The target is a DUF732 domain-containing protein from Mycobacteriaceae. Its binding site is mostly helical and mixes acidic, basic and amide side chains with aromatic and aliphatic ones.

Target sequence: MMVKKTWTAVLIASAAALTFATPAHADPDSDFARELHTYGIYGQKDFNAWIGKIACKRLDRGVDVTAQDSAKFVSDQLLRGSSTEQAYQFLGAAMNYYCPDKRVLLTQ

The starting binder is an antibody Fv: VH: QVQLVQSGAEVKKPGASVKVSCKASGYTFTSYSIHWVRQAPGQGLEWMGYINPDSGSTKYNEKFKGKATMTSDTSASTAYMELSSLRSDDTAVYYCARSLIFLNQLDYWGQGTTVTVSS VL: DIVMTQSPSTLSASVGDRVTITCKASYSVYNNLAWYQQKPGKAPKLLISDANTLQSGVPSRFSGSGSGTEFTLTISSLQPDDFATYFCQQHLFGLMTFGQGTKLEIK

Here is the predicted structure of the unmutated complex.
Amino acid sequence: MMVKKTWTAVLIASAAALTFATPAHADPDSDFARELHTYGIYGQKDFNAWIGKIACKRLDRGVDVTAQDSAKFVSDQLLRGSSTEQAYQFLGAAMNYYCPDKRVLLTQ
Amino acid sequence: QVQLVQSGAEVKKPGASVKVSCKASGYTFTSYSIHWVRQAPGQGLEWMGYINPDSGSTKYNEKFKGKATMTSDTSASTAYMELSSLRSDDTAVYYCARSLIFLNQLDYWGQGTTVTVSS
Amino acid sequence: DIVMTQSPSTLSASVGDRVTITCKASYSVYNNLAWYQQKPGKAPKLLISDANTLQSGVPSRFSGSGSGTEFTLTISSLQPDDFATYFCQQHLFGLMTFGQGTKLEIK
Repeated sequence: MMVKKTWTAVLIASAAALTFATPAHADPDSDFARELHTYGIYGQKDFNAWIGKIACKRLDRGVDVTAQDSAKFVSDQLLRGSSTEQAYQFLGAAMNYYCPDKRVLLTQ
Repeated sequence: QVQLVQSGAEVKKPGASVKVSCKASGYTFTSYSIHWVRQAPGQGLEWMGYINPDSGSTKYNEKFKGKATMTSDTSASTAYMELSSLRSDDTAVYYCARSLIFLNQLDYWGQGTTVTVSS
Repeated sequence: DIVMTQSPSTLSASVGDRVTITCKASYSVYNNLAWYQQKPGKAPKLLISDANTLQSGVPSRFSGSGSGTEFTLTISSLQPDDFATYFCQQHLFGLMTFGQGTKLEIK
């Protein structure tokens, strides 16, 4: 996979005078990457976002039917040595940001 | 029927420690994280952290790092939280609650354990 | 840190009323919001997950709506069993934060 690294340096200090400044609408690809970092999942933001969107599309099209099928697809994209827990964390986060209606599959 | 049963109420002096247990039944223990939530008298809910019993991994609210230690015993389907160096403002009801590891929604709760810290 | 602010803090209402409780997030939490009900002396009970998904066994008079930074819990026709404290809860970036709670009292 050719990965294009976007050097978007957001130098805007997020500060409010009396409250913390918040955007009305966040960038889901950046938030997804931030959440993945809390699971120890690193890598290029745009690549991981693309994989997350593909995972959602595969579920929508029926290429993957169960959460287990989708987690297998995700696992194949993660760095070698990644855990099954990390594959499910990736999938759950991707669903959060890109296909929230699919999250019910994680309870099955 | 999913059930989380917590250990009984504790009365402690400042400086002591306490270990609260949360025994799970009616489900596959290792498929769910166990979260701890406290509620001081007359106050709201405050998330303390979780443990994933399958991997042993933990995540703590920064406020409780060094105060709380979360462990589990998968053979006993039991999670534990130890609070150290107790102060009077640690007086609260402490709940355990479960979540599917990937969903972070607390669908079943223990009955709560009241910890009272007084001199 | 994402701050969850509920309004109102206390709400007085009568049986049969339609009530609305609001939860605002200091940062977009997308749909990662849950609502809980807590009666005095009892553990909280999950009512709504993912902003608008009603949990099994929860009466259909409860509904949730919203996304991003603003969410509402609505009770369409208040019943005596509904007088309780209600909490919203977000989960983003591997953390959970509860709102301060809304106490729903009988008028």

Binder residues carry the label HC (heavy chain) or LC (light chain), and unlabelled residues belong to the target. Numbering runs sequentially along each chain, without an antibody numbering scheme. Every structure and every verdict on binding here comes from computation, not measurement.

## Design 1: LC position 31

Serine in place of LC Asn31 is predicted to be very helpful. The asparagine only grazes Pro100, and the smaller serine only grazes Asn96 and Pro100, but the binder shifts. HC Ile101 now rests against Glu85 and LC Asp50 against Arg103, while HC Leu103 loses its packing with Arg103 and LC Asn32 its hydrogen bond to Asn96. The benefit probably comes from this repositioning, and the serine is carried forward.

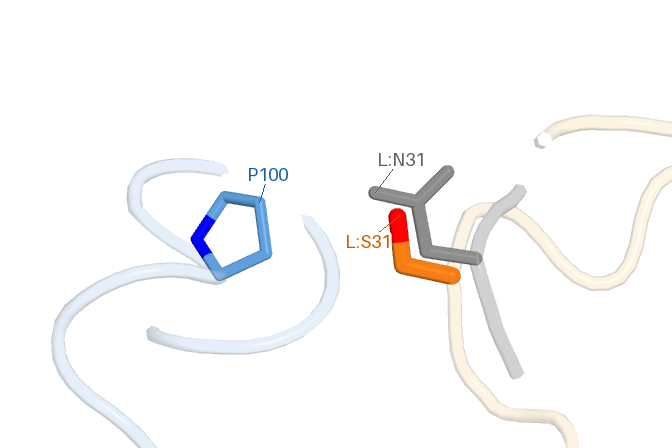
Serine in place of LC Asn31 near Pro100, with the old side chain gray, the new one orange and the target blue. Only one of the repeated predictions is pictured each time, with dashes for its possible hydrogen bonds; the text goes by what most predictions agree on, which may be fewer bonds.

## Design 2: LC position 93

Asparagine in place of LC Phe93 is predicted to be very harmful. In the best design so far, the ring lies across Asp31, Arg34 and Glu35; with asparagine, no reliable binding pose emerges. A short amide probably cannot cover that stretch of helix.

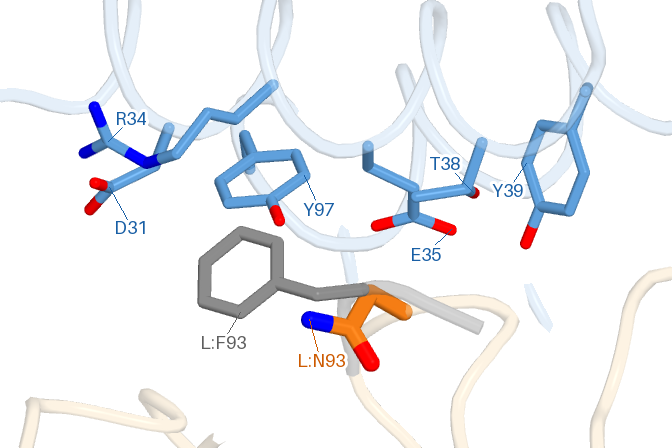
Asparagine in place of LC Phe93, with Asp31, Arg34 and Glu35.

## Design 3: LC position 93

Lysine in place of LC Phe93 is also predicted to be very harmful. Lysine is longer than asparagine, yet it apparently cannot replace the ring against Asp31, Arg34 and Glu35 here. The modelled complex is too uncertain to show why.

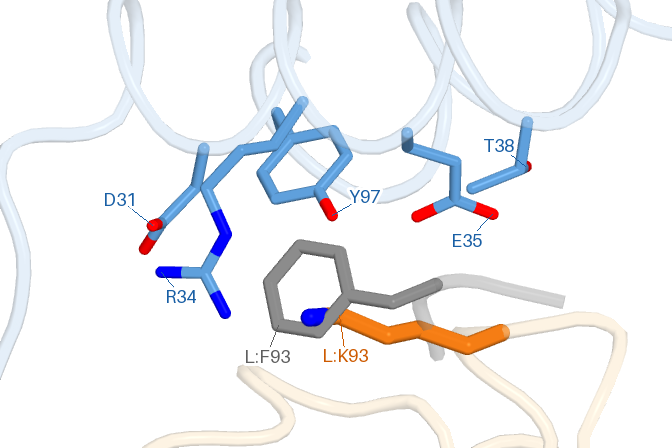
Lysine in place of LC Phe93, laid onto the earlier design's pose beside Asp31, Arg34 and Glu35.

## Design 4: HC position 52 and LC position 92

Glycine in place of HC Asn52, together with threonine in place of LC Leu92, is predicted to be harmless, leaving binding about unchanged. The asparagine's hydrogen bond to Glu85 disappears, and the leucine's packing with Tyr97 dwindles. Possibly in compensation, HC Ser57 bonds to Glu85 and HC Leu103 settles against Arg103. Neither mutation is kept.

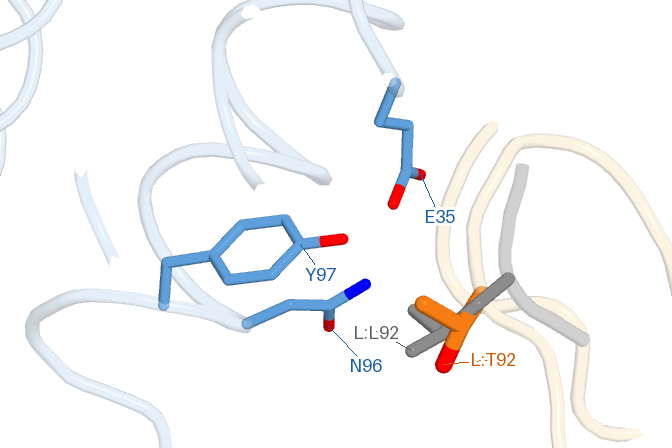
Threonine in place of LC Leu92, with Glu35, Asn96 and Tyr97.

## Design 5: HC position 55 and LC position 93

This design puts methionine in place of HC Ser55 and isoleucine in place of LC Phe93, a pair predicted to be very harmful. The binder can no longer be placed with confidence. Since the serine only skims Glu85, losing the ring's broad contact is the likelier cause, although the two effects are not separated.

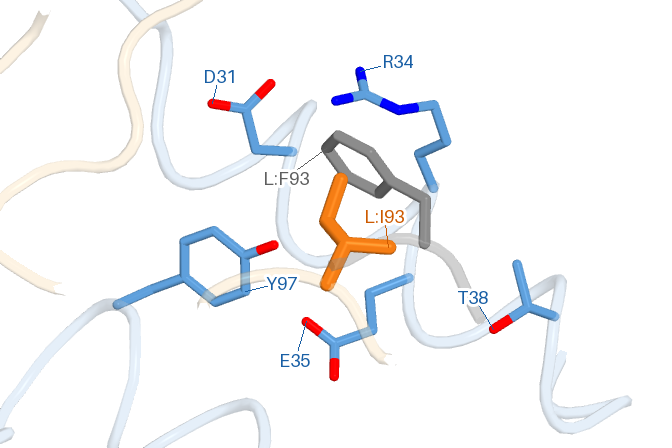
Isoleucine in place of LC Phe93, with Asp31, Arg34 and Glu35.

## Design 6: HC position 102

Glutamate in place of HC Phe102 is predicted to be very harmful. The phenylalanine nestles against Tyr88 and Leu106, whereas the variant finds no convincing pose. Burying a carboxylate on this nonpolar patch would probably cost it its surrounding water and offer little in return.

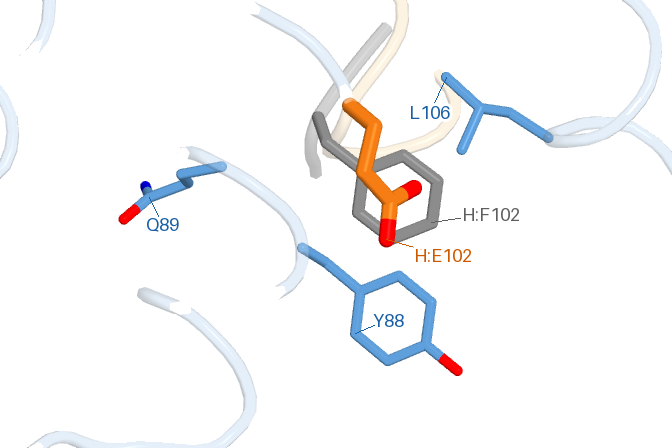
Glutamate in place of HC Phe102, with Tyr88, Gln89 and Leu106.

## Design 7: LC position 32

Putting leucine in place of LC Asn32 is predicted to be harmful. The asparagine lightly touches Asn96 and Arg103; leucine presses against Asn96, and the binder moves. HC Leu100 meets Leu106, and HC Leu103 and LC His91 engage Arg103, but HC Ile101 loses its packing with Glu85. Despite the new contacts, a nonpolar side chain may suit these polar neighbours poorly.

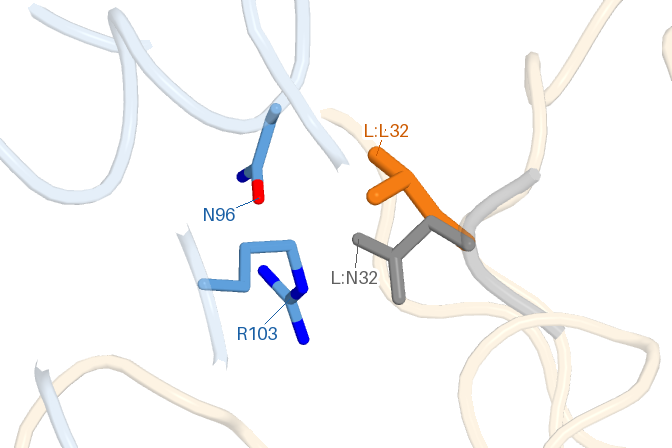
Leucine in place of LC Asn32 near Asn96 and Arg103, with the old binder laid onto the new pose.

## Design 8: LC position 32

Arginine in place of LC Asn32 is likewise predicted to be harmful. It reaches further than asparagine, leaning on Asn96 and forming a salt bridge with Glu35, but it also brings positive charge close to Arg103. Repulsion or bulk may outweigh the bridge, and the smaller, neutral asparagine stays.

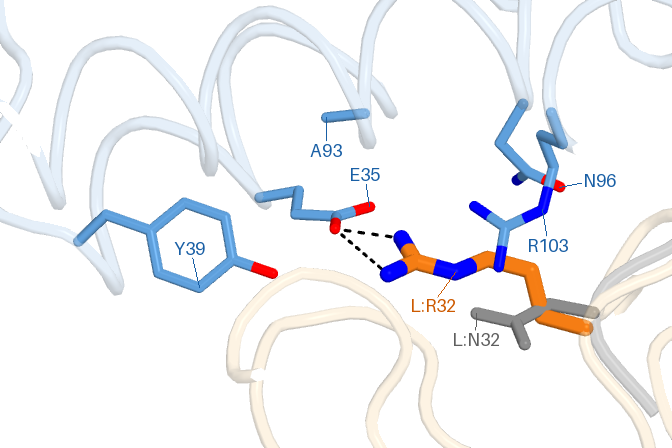
Arginine in place of LC Asn32, with Glu35, Asn96 and Arg103.

## Design 9: HC position 33

Tyrosine in place of HC Ser33 is predicted to be helpful. Serine makes no lasting contact with the target, while tyrosine lies against Glu85 and hydrogen bonds to both Glu85 and Gln89. That extra reach appears to outweigh a lost backbone hydrogen bond from HC Leu103 to Arg103. HC Tyr33 joins LC Ser31 in the best design so far.

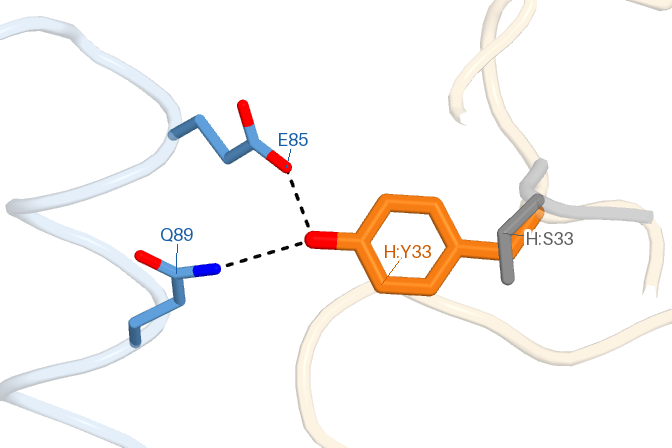
Tyrosine in place of HC Ser33, with Glu85 and Gln89.

## Design 10: HC position 54 and LC position 27

Combining glutamate in place of HC Asp54 with glutamine in place of LC Tyr27 is predicted to be harmful. Neither acid engages the target steadily. The tyrosine, however, touches Ala26 and Asp31 and hydrogen bonds to the latter, whereas glutamine merely brushes Arg34. LC Phe93 also loses a backbone bond to Glu35. These losses implicate the LC mutation without isolating it.

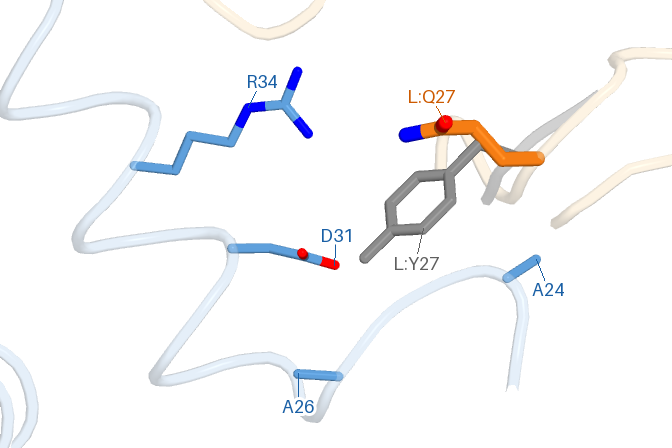
Glutamine in place of LC Tyr27, with Ala26, Asp31 and Arg34.

## Design 11: LC positions 27 and 92

Aspartate in place of LC Tyr27 and glutamate in place of LC Leu92 are together predicted to be very harmful. No dependable pose remains. The tyrosine bonds to Asp31 and the leucine sits near Glu35, so both new acids plausibly face repulsion, though their shares of the damage are unknown.

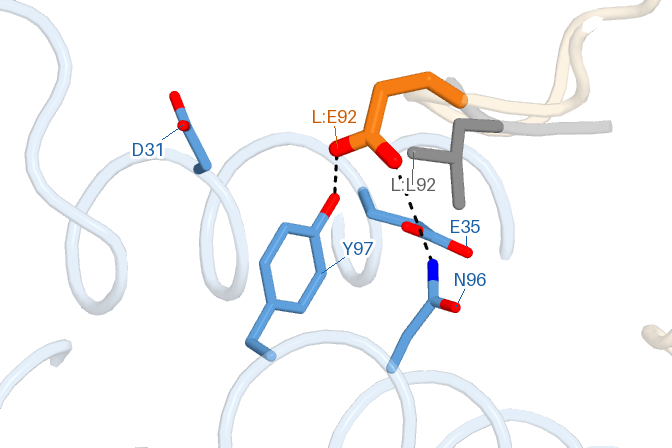
Glutamate in place of LC Leu92, with Asp31, Glu35, Asn96 and Tyr97.

## Design 12: HC position 102

Leucine in place of HC Phe102 is predicted to be harmful. In the best design so far, the ring contacts Tyr39, Gln89 and Gly92. Leucine trades Tyr39 for Tyr88, and LC Tyr30 loses its packing with Ala26. Although hydrogen bonds form elsewhere, the smaller side chain seems an incomplete substitute for a flat ring.

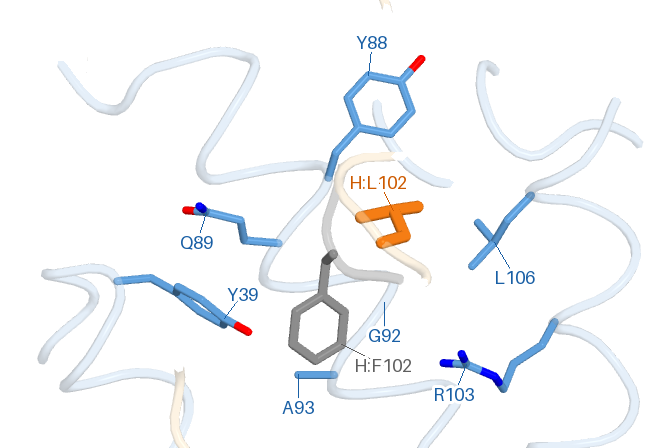
Leucine in place of HC Phe102, with Tyr39, Tyr88, Gln89 and Gly92.

## Design 13: HC position 104 and LC position 93

Lysine in place of HC Asn104, paired with arginine in place of LC Phe93, is predicted to be helpful. The asparagine hydrogen bonds to Arg103, while lysine bonds to Tyr39 instead. The new arginine retains the ring's packing with Arg34, despite their like charges, and the backbone bond to Glu35 survives. Elsewhere, HC Asn52 and HC Ser57 gain contacts with Glu85, and HC Ile101 with Gln89. Neither mutation can be credited alone, and both are carried forward.

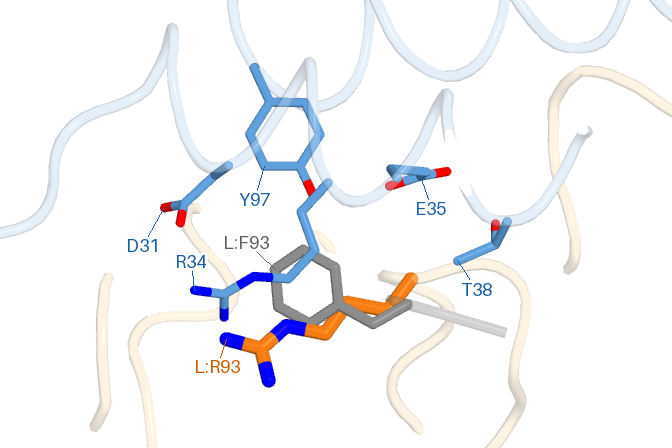
Arginine in place of LC Phe93, with Asp31, Arg34 and Glu35.

## Design 14: LC position 92

With phenylalanine in place of LC Leu92, the change is predicted to be very harmful. Leucine now fits against Asn96 and Tyr97, and the variant yields no trustworthy complex. Given that the smaller threonine is tolerated in design 4, the ring may be too bulky.

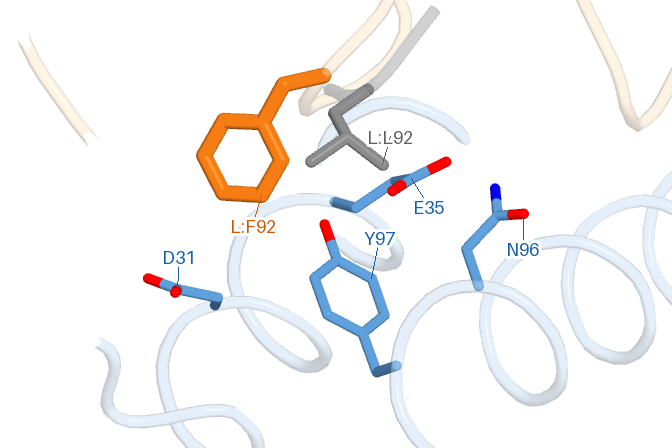
Phenylalanine in place of LC Leu92, with Glu35, Asn96 and Tyr97.

## Design 15: HC position 57

Aspartate in place of HC Ser57 is predicted to be very harmful. The serine hydrogen bonds to Glu85, and aspartate replaces that bond with a negative charge beside the target's carboxylate. Repulsion is the likely explanation.

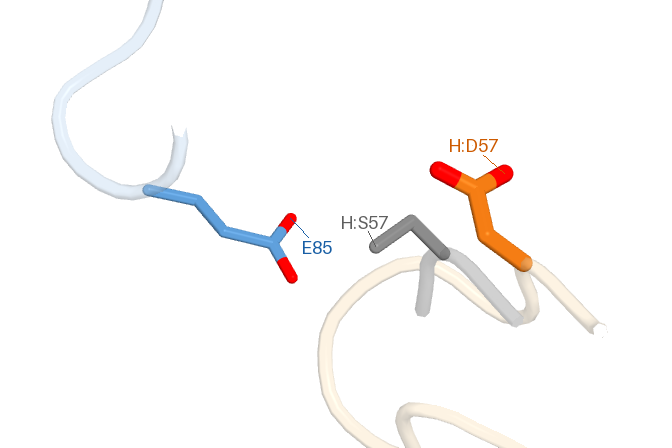
Aspartate in place of HC Ser57, beside Glu85.

## Design 16: HC positions 59 and 101

Leucine in place of HC Lys59 comes with histidine in place of HC Ile101, and the combination is predicted to be very harmful. The lysine only brushes Thr38, but the isoleucine is seated against Glu85, Tyr88 and Gln89. A polar ring may disturb that fit, though with two mutations and no reliable pose the cause stays open.

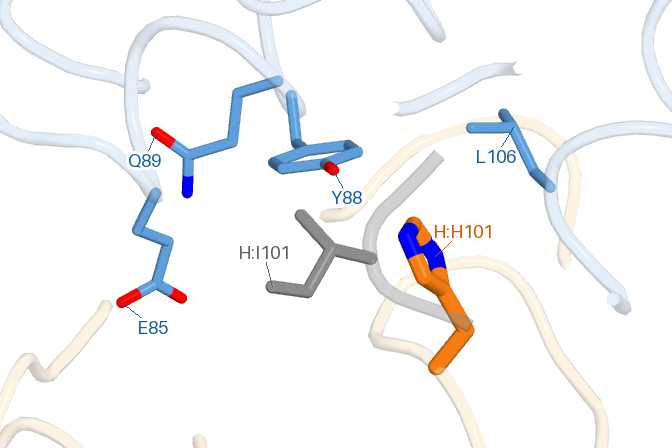
Histidine in place of HC Ile101, with Glu85, Tyr88 and Gln89.

## Design 17: HC position 102

Leucine in place of HC Phe102, now in the design carrying HC Lys104 and LC Arg93, is predicted to be very harmful. Here the ring occupies a hydrophobic patch of Ala67, Tyr88, Met95 and Leu106, while leucine rests only against Tyr88 and Leu91. LC Asn32 also loses its bond to the Asn96 backbone, though LC Ser31 and LC Asp50 gain contacts with Arg103. The penalty exceeds that in design 12, perhaps because the ring now has more nonpolar packing to lose.

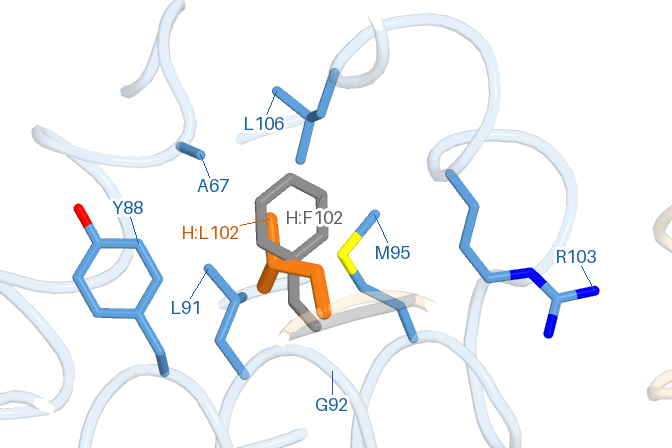
Leucine in place of HC Phe102, with Ala67, Tyr88, Leu91, Met95 and Leu106.

## Design 18: HC position 102 and LC position 91

Isoleucine in place of HC Phe102 plus tyrosine in place of LC His91 is predicted to be very harmful. Isoleucine keeps Tyr88 and Leu106 but exchanges Ala67 and Met95 for Gln89 and Gly92. The histidine's faint contacts with Glu35, Asn96 and Arg103 vanish, as does the packing of HC Ile101. Either mutation could contribute.

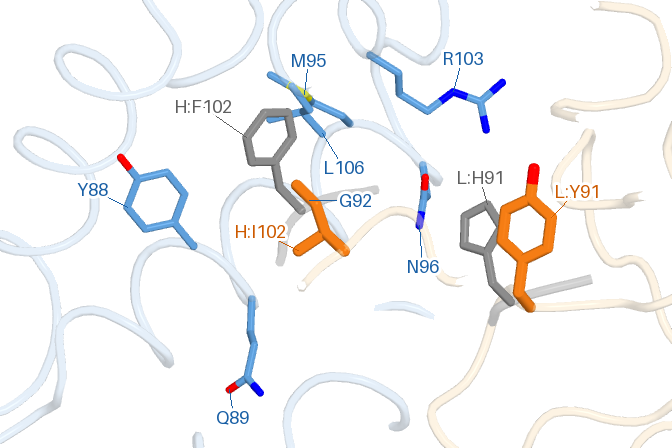
Isoleucine in place of HC Phe102 and tyrosine in place of LC His91, with Tyr88, Met95, Asn96, Arg103 and Leu106.

## The resulting binder

Design 13 is the best overall and is predicted to bind far better than the start. It carries LC Ser31, HC Tyr33, HC Lys104 and LC Arg93.

Final sequence: VH: QVQLVQSGAEVKKPGASVKVSCKASGYTFTSYYIHWVRQAPGQGLEWMGYINPDSGSTKYNEKFKGKATMTSDTSASTAYMELSSLRSDDTAVYYCARSLIFLKQLDYWGQGTTVTVSS VL: DIVMTQSPSTLSASVGDRVTITCKASYSVYSNLAWYQQKPGKAPKLLISDANTLQSGVPSRFSGSGSGTEFTLTISSLQPDDFATYFCQQHLRGLMTFGQGTKLEIK

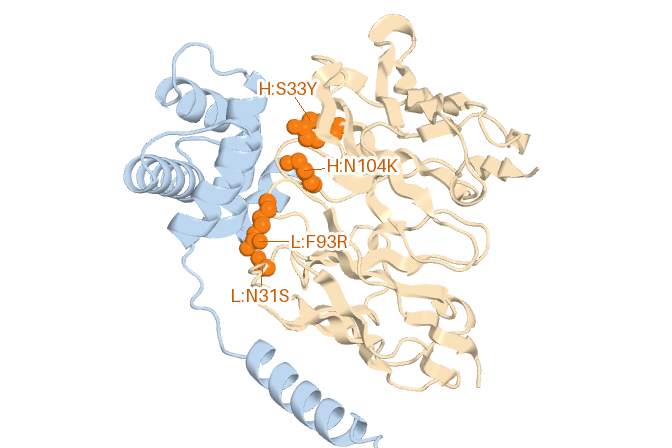
The whole final complex, with the target pale blue, the binder pale orange and the side chains that differ from the start as orange spheres.

## What this target wants

The predictions favor an aromatic ring at HC position 102, facing the nonpolar patch around Tyr88, Met95 and Leu106, with aliphatic support from HC Leu100, HC Ile101 and HC Leu103. Around Glu85 they favor neutral hydrogen bond donors: HC Ser57, the apparently more dispensable HC Asn52, and HC Tyr33, which also reaches Gln89.

Across the rest of the modelled interface, LC Tyr30 bonds to Asp31, LC Asp50 forms a salt bridge with Arg103, and the compact amide of LC Asn32 links Asn96 and Arg103. A small serine is favored at LC position 31, and a side chain of modest size at LC position 92. LC position 93 appears to need packing against Arg34, supplied by phenylalanine or by arginine accompanied by HC Lys104, which bonds to Tyr39.

The predictions argue against acids beside Glu85 or on the nonpolar patch and, less certainly, against acids near Asp31 and Glu35 or the loss of LC Tyr27. They also disfavor an aliphatic substitute for HC Phe102, leucine or arginine at LC position 32, phenylalanine at LC position 92, and asparagine or lysine alone at LC position 93.